Minibinder variants against a PIN family toxin

The target is the PIN family toxin component of a toxin-antitoxin system from Cyanophyceae.

Target sequence: MRVVLDVNIWISALLWGGLPSQILHLSRQNKITIFVSESLLGELETTLKRTKFKNQLEKRNHTVEYLIAITQGFSNKCPNLSLNVPELRDVKDNHILATALSAQAEVLITGDQDLLVLDNFRGILIMKPTDFLNLYYTLTS

Starting minibinder, the first reference: MTALQEQVEYLDKLAKEGYTFEEVKERFPQWVKENAKDPKEAAPAGSVVMLVFNAFDDPAELVEFLKKLAAQ

Folding the sequences together gives this model.
């Protein structure tokens, strides 16, 4: 199963663990394949460098460099793809959908309501982490 | 050699000596505290390693992943 996580899902997995980290475990079991693009990695790096994460990174002894390296270690790289999605209210989210299309992803995992309202984008299912894990364990039980 | 590379070498040694995943997880934080050459480098590397422990259940697989990480 080919999967893309949006930036905020990566941040949650890296900083908090919990349900998003269970998705990384599925990747290590070869049950899913997680994809990233250079654009997604660039946004993740930029977001982690924001002042609001400074205290969280210091408290946890994390560096942005190591968190990016971890993300790359759990992921396969797909090419950047230029995409215009007229259905989106916010055009800056185009690169996440472009990453999912480039990866030929079956699922895009996000908490972003602007993406979630699309529900299914060109055969890509868009869902929350909780819904993904519930669906996955229901289908494999 | 980086702090991450030193930590990976220790974990590789434990994996080859046949320690269980739980034994590796218990020993690792103490070894870092006792053996860090530079705590400013060792602490972030150690925290990343502990984060990665949550995604594995086998010492050899963990070490293989971390070797690739350290080689970047």

All structures and binding outcomes here are predictions, with no experimental measurements behind them.

The first variant, Pro44Trp, replaces a proline in binder helix 3 that rests against target Thr63 and Tyr66. Relative to the reference, it is predicted to bind far worse. No reliable bound structure emerges, possibly because the indole is too bulky for a spot that fits a compact ring.

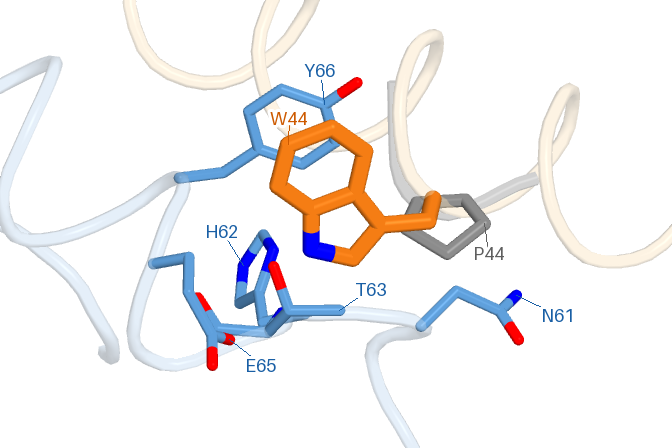
Pro44Trp laid onto the reference pose, with the old side chain gray, the new one orange and target residues, including Thr63 and Tyr66, blue. The close-ups each come from a single predicted structure, whose polar contacts are dashed; the text goes by what most predictions agree on, which may be fewer bonds.

Leu51Arg puts a charge where helix 3 touches target Leu14 and Ile70. Compared with the reference, it is predicted to reduce affinity. The binder's placement becomes uncertain, and the likely problem is the cost of pulling arginine out of water into a nonpolar patch.

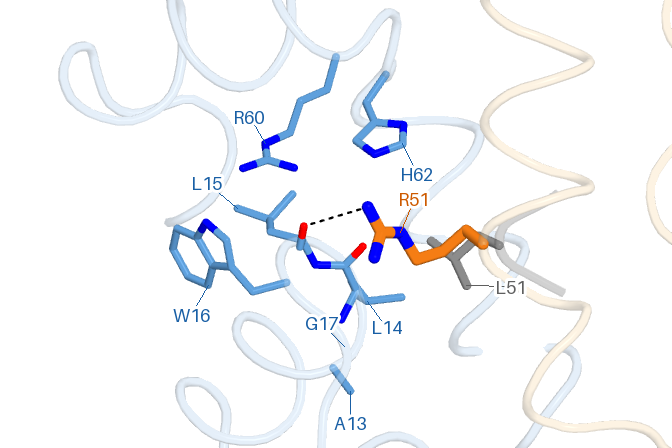
Leu51Arg, with target residues including Leu14, Trp16, Arg60 and His62.

Ala45Val enlarges a helix 3 residue that lies against target Tyr66. The computed verdict is a large loss, with no well-defined complex. There may be room for little more than a methyl group here, and valine also suits a helix less well than alanine.

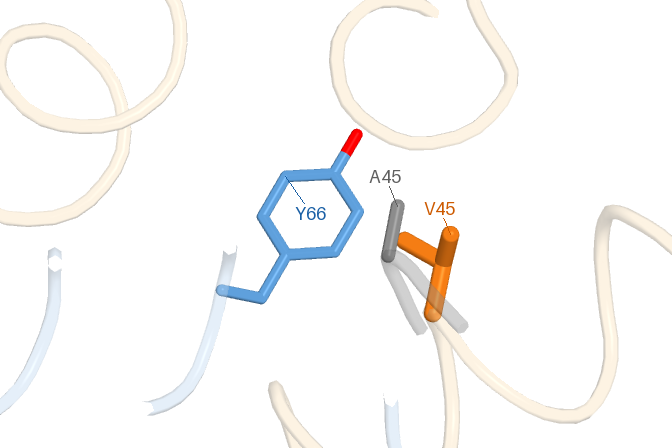
Ala45Val beside target Tyr66.

Ala55Ile changes the end of helix 3, where alanine touches target Phe74 and makes a backbone hydrogen bond to target His25. Relative to the reference, the variant is expected to bind far better, and it becomes the new reference. Isoleucine keeps those contacts, reaches target Leu24 and adds a backbone hydrogen bond to target Arg28, which now also forms salt bridges with binder Asp57 and Glu61. The larger side chain probably fills a hydrophobic space and helps seat the neighboring loop.

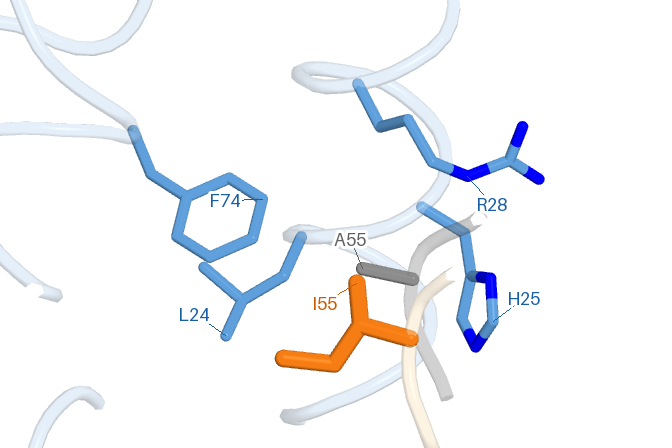
Ala55Ile among target Leu24, His25, Arg28 and Phe74.

Asp57Gly removes the loop carboxylate that pairs with target Arg28. Compared with the reference, it is predicted to reduce affinity sharply. Glycine makes no lasting target contact, and binder Ile55 loses its backbone bond to that arginine. Both the missing charge and a floppier loop could contribute.

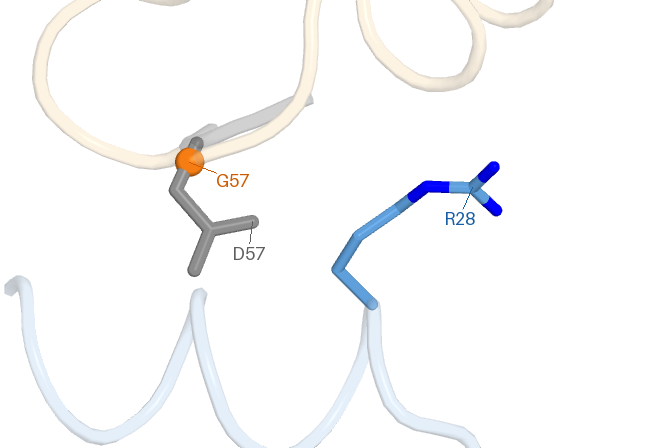
Asp57Gly beside target Arg28.

Leu51Pro replaces a leucine that, in the current reference, contacts target His62 and Ile70. The prediction is a large loss, and the binder finds no dependable position on the target. Proline lacks a backbone amide hydrogen, so it probably distorts the middle of helix 3 as well as giving up leucine's packing.

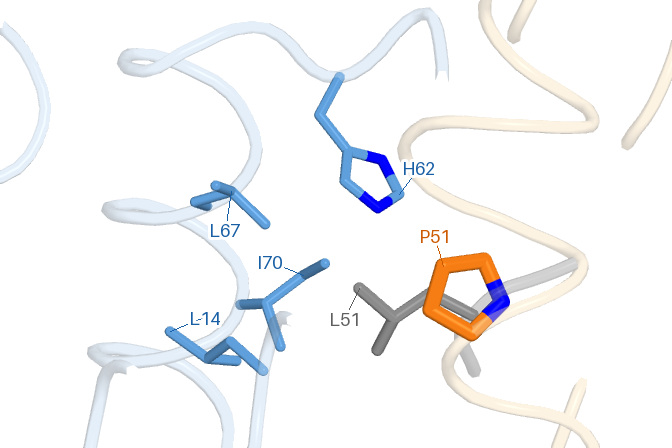
Leu51Pro with target Leu14, His62, Leu67 and Ile70.

Phe56Ile exchanges the loop's aromatic ring, which lies against target Arg28 and Phe74, for a branched aliphatic group. Relative to the reference, predicted binding is about the same, and the mutation is not kept. Isoleucine touches both partners, suggesting that the ring itself is dispensable. Nearby, binder Ile55 gains packing with target His25, while target Arg28 loses its bonds to binder Ile55 and Asp57.

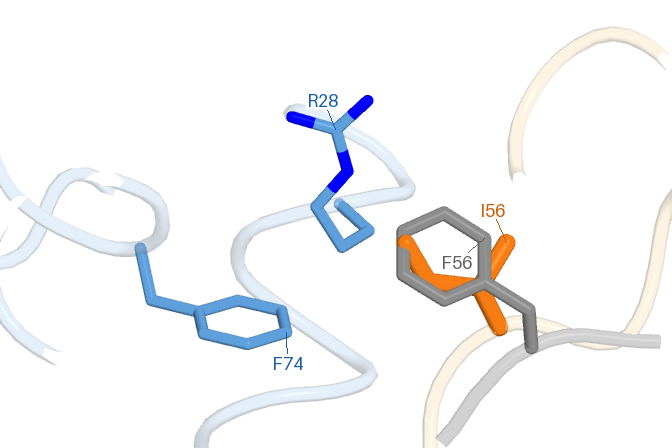
Phe56Ile with target Arg28 and Phe74.

Leu4Arg/Ile55Met alters both a helix 1 contact with target Tyr66 and the isoleucine set against target Leu24 and Phe74. Compared with the reference, the pair is predicted to weaken binding greatly. No convincing complex forms. A charge in place of nonpolar packing or methionine's flexibility could be responsible, but the two effects cannot be separated.

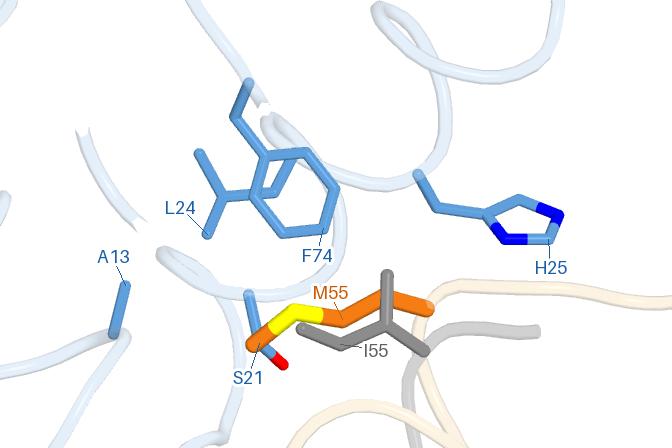
Ile55Met, with target residues including Ser21, Leu24, His25 and Phe74.

Val48Asn/Ile55Ala makes a helix 3 contact with target Tyr66 and Ile70 polar and shortens the side chain touching target Leu24 and Phe74. The computed result is a large loss, with the binding arrangement unresolved. Undoing the earlier gain at position 55 plausibly explains some of it, leaving asparagine's share unknown.

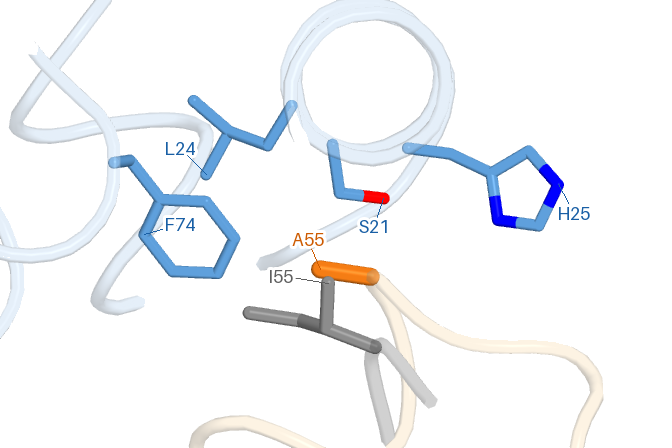
Ile55Ala with target Ser21, Leu24, His25 and Phe74.

Leu51Ala/Phe56Lys trims the leucine that meets target His62 and Ile70 and replaces the ring next to target Arg28 and Phe74. Relative to the reference, this variant is expected to bind far worse. Its contacts cannot be assigned with confidence. Lost hydrophobic surface and repulsion between lysine and the target arginine are both reasonable explanations.

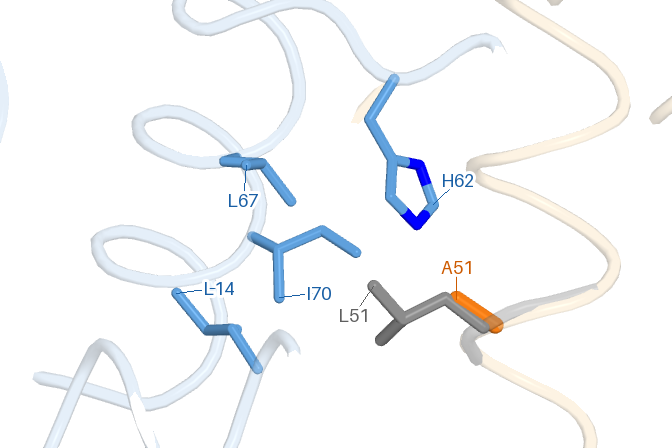
Leu51Ala laid onto the reference pose, with target Leu14, His62, Leu67 and Ile70.

Phe56Asp places an acid at the loop position touching target Arg28 and Phe74. Compared with the reference, it is predicted to lower affinity substantially, and it gives no trustworthy bound structure. Any attraction to the arginine apparently fails to make up for the nonpolar contact that phenylalanine or isoleucine provides.

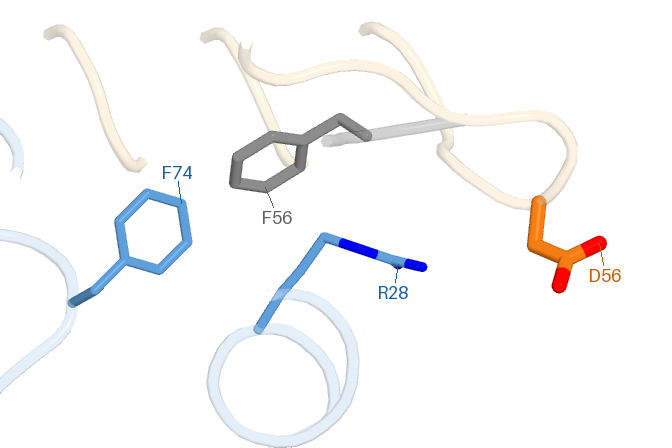
Phe56Asp laid onto the reference pose, with target Arg28 and Phe74.

Val48Ala/Glu61Asp shortens the valine touching target Tyr66 and Ile70 and the helix 4 glutamate paired with target Arg28. The computed verdict is a gain, and both mutations enter the reference. Ala48 touches only the tyrosine, and Asp61 keeps the salt bridge. Binder Ile55 and Asp57 now lean on target His25 and lose their bonds to target Arg28. Smaller side chains may let the binder settle differently, though neither mutation can be credited alone.

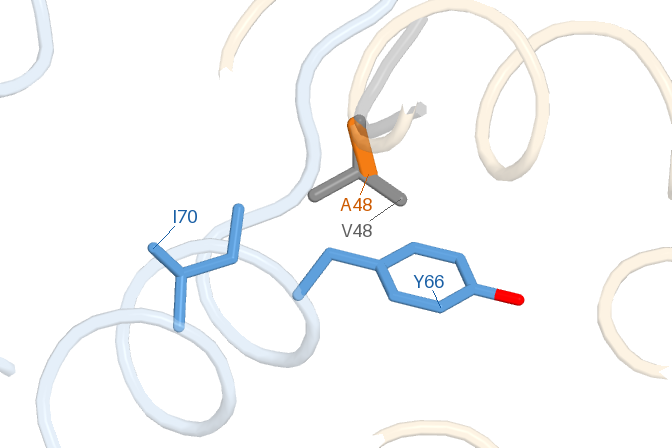
Val48Ala with target Tyr66 and Ile70.

Ala48Met/Phe56Asp lengthens the residue beside target Tyr66 and swaps the ring against target Arg28 and Phe74 for an acid. Relative to the updated reference, it is predicted to bind far worse. Met48 adds a contact with target Ile70 while binder Leu69 loses one, and Asp56 forms a salt bridge with target Arg28 but leaves Phe74. Given its effect alone, the aspartate is the likelier cause, despite the new ion pair.

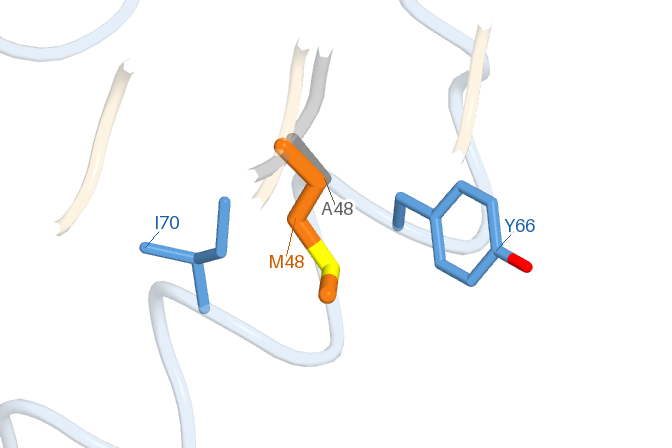
Ala48Met with target Tyr66 and Ile70.

Ile55Met/Phe56Gln changes adjacent residues that together cover target Leu24, His25, Arg28 and Phe74. Compared with the reference, it is predicted to reduce affinity. Met55 trades target His25 for Ser21, and Gln56 touches only target Arg28. Binder Asp57 gains hydrogen bonds to target His25 and Gln29, but binder Asp61 loses its salt bridge and binder Leu51 parts from target His62. The added polar bonds seem not to repay these losses.

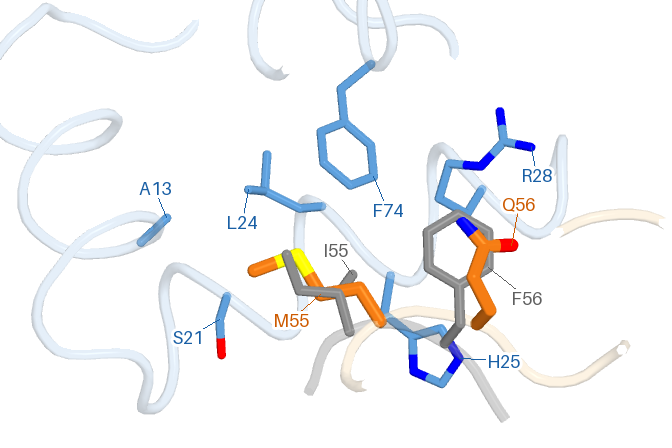
Ile55Met/Phe56Gln, with target residues including Ser21, Leu24, Arg28 and Phe74.

Ala48Asp/Leu51Trp introduces a charge where alanine meets target Tyr66 and a large ring where leucine meets target Leu14, His62 and Ile70. The modelled outcome is a large loss, without a clear docking position. Burying the carboxylate or crowding in the indole could each disrupt this face of helix 3.

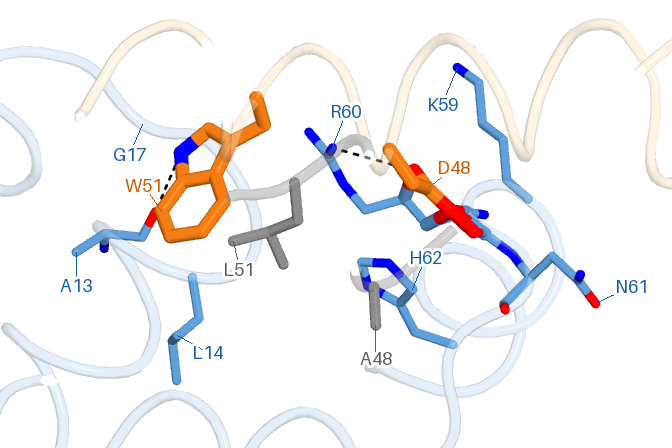
Ala48Asp/Leu51Trp, with target residues including Leu14, Arg60, Asn61 and His62.

Phe56Leu/Asp61Glu replaces the ring contacting target Arg28 and Phe74 and restores the longer acid opposite that arginine. Relative to the reference, it is expected to bind about equally well, so the reference stands. Both positions keep their partners. Binder Phe65 gains target Ile70, while target His25 loses its hydrogen bond with binder Ile55 and its contact with binder Asp57. These conservative changes may roughly balance out.

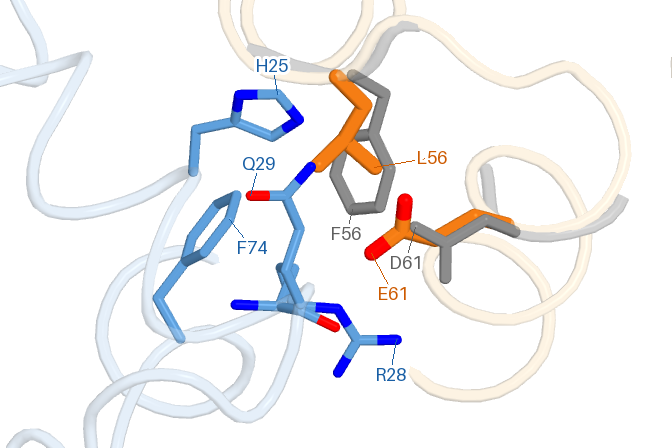
Phe56Leu/Asp61Glu with target His25, Arg28, Gln29 and Phe74.

Ala45Tyr puts an aromatic side chain in place of the methyl group facing target Tyr66. Compared with the reference, it is predicted to reduce affinity greatly. The new tyrosine both touches and hydrogen-bonds to the target's, but binder Ala48 loses contact with it. As with valine, the extra bulk may keep helix 3 from lying close.

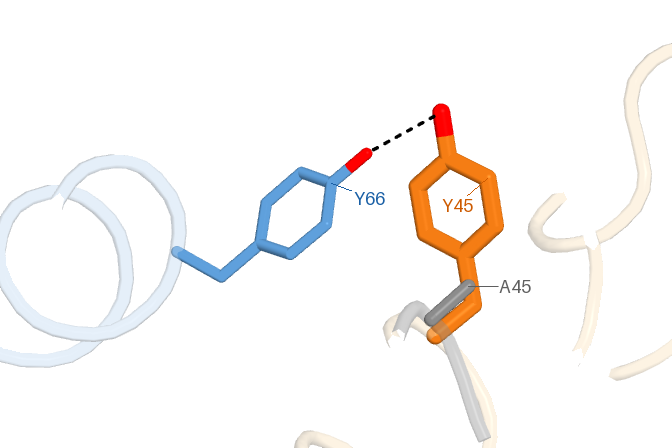
Ala45Tyr beside target Tyr66.

Ala45Glu/Leu69Ala changes the same contact with target Tyr66 and shortens the helix 4 leucine resting on target Ala69 and Ile70. The predicted verdict is a large loss, and no bound arrangement is well supported. Glutamate may be too large and polar for position 45, and the trimmed leucine may cost further packing.

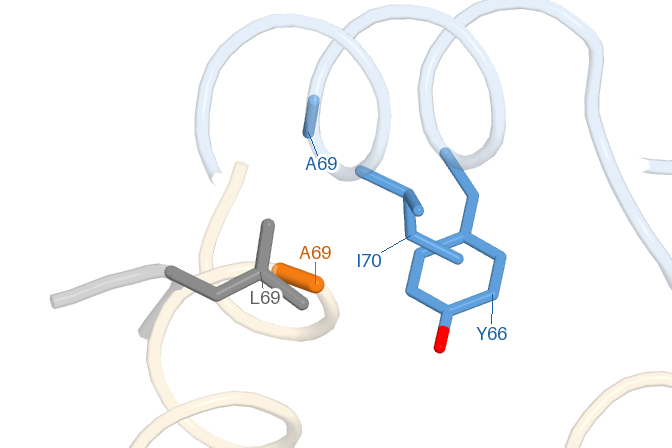
Binder Leu69Ala with target Tyr66, Ala69 and Ile70.

Val24Met/Phe56Leu changes a helix 2 valine with no persistent target contact, along with the ring touching target Arg28 and Phe74. Relative to the reference, it is predicted to bind better, and both mutations are kept. Met24 likewise makes no steady target contact, and Leu56 retains both partners. Target His25 now hydrogen-bonds to binder Asp57 instead of the Ile55 backbone, while binder Asp61 and Phe65 add packing against target Arg28 and Ile70, respectively. Methionine might adjust the binder's internal packing, but the contacts do not reveal which mutation matters.

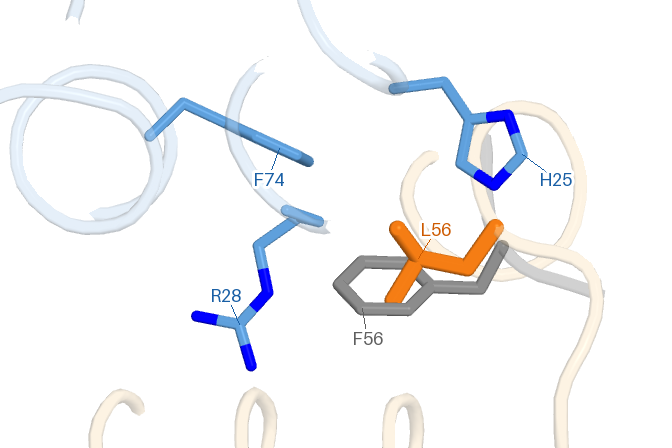
Phe56Leu with target His25, Arg28 and Phe74.

The best design overall carries Val24Met/Val48Ala/Ala55Ile/Phe56Leu/Glu61Asp. It is predicted to bind far better than the start, and its interface is modelled with confidence.

Final sequence: MTALQEQVEYLDKLAKEGYTFEEMKERFPQWVKENAKDPKEAAPAGSAVMLVFNILDDPADLVEFLKKLAAQ

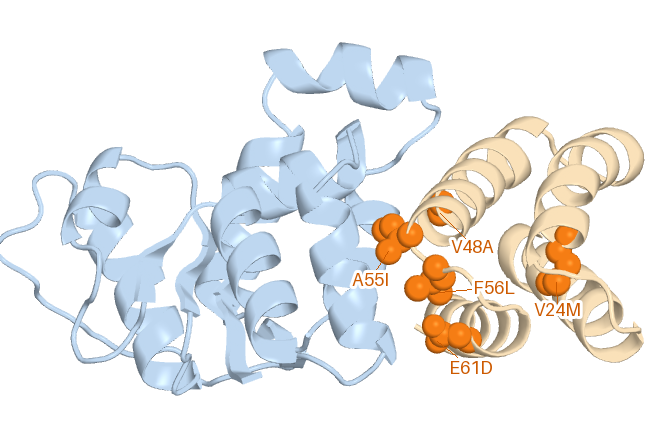
The final complex, with the target pale blue, the binder pale orange and side chains that differ from the start as orange spheres.

The predictions favor a binder whose helix 3 lies close along a largely nonpolar target surface. Around target Tyr66 they favor compact side chains, namely binder Pro44, Ala45 and Ala48, although position 48 is only ever varied alongside another. Further along they favor larger aliphatic groups, with binder Leu51 against target Leu14, His62 and Ile70, and binder Ile55 against target Leu24, His25 and Phe74. That isoleucine is the one gain traceable to a single mutation. Binder Leu4, Val52, Phe65 and Leu69 extend the nonpolar face, and binder Ser47 hydrogen-bonds to the backbone of target Arg60.

Near target Arg28 and Phe74, the predictions favor a hydrophobic residue at binder position 56, whether leucine, isoleucine or phenylalanine, with acids close by. In the final model, binder Asp57 hydrogen-bonds to target His25, and binder Asp61 and Glu64 form salt bridges with target Arg28. The predictions argue against added bulk at binder positions 44 and 45, arginine or proline at 51, an acid and probably other polar groups at 56, and glycine at 57. They also suggest that an extra hydrogen bond or salt bridge is a poor trade on this target when it costs close nonpolar packing.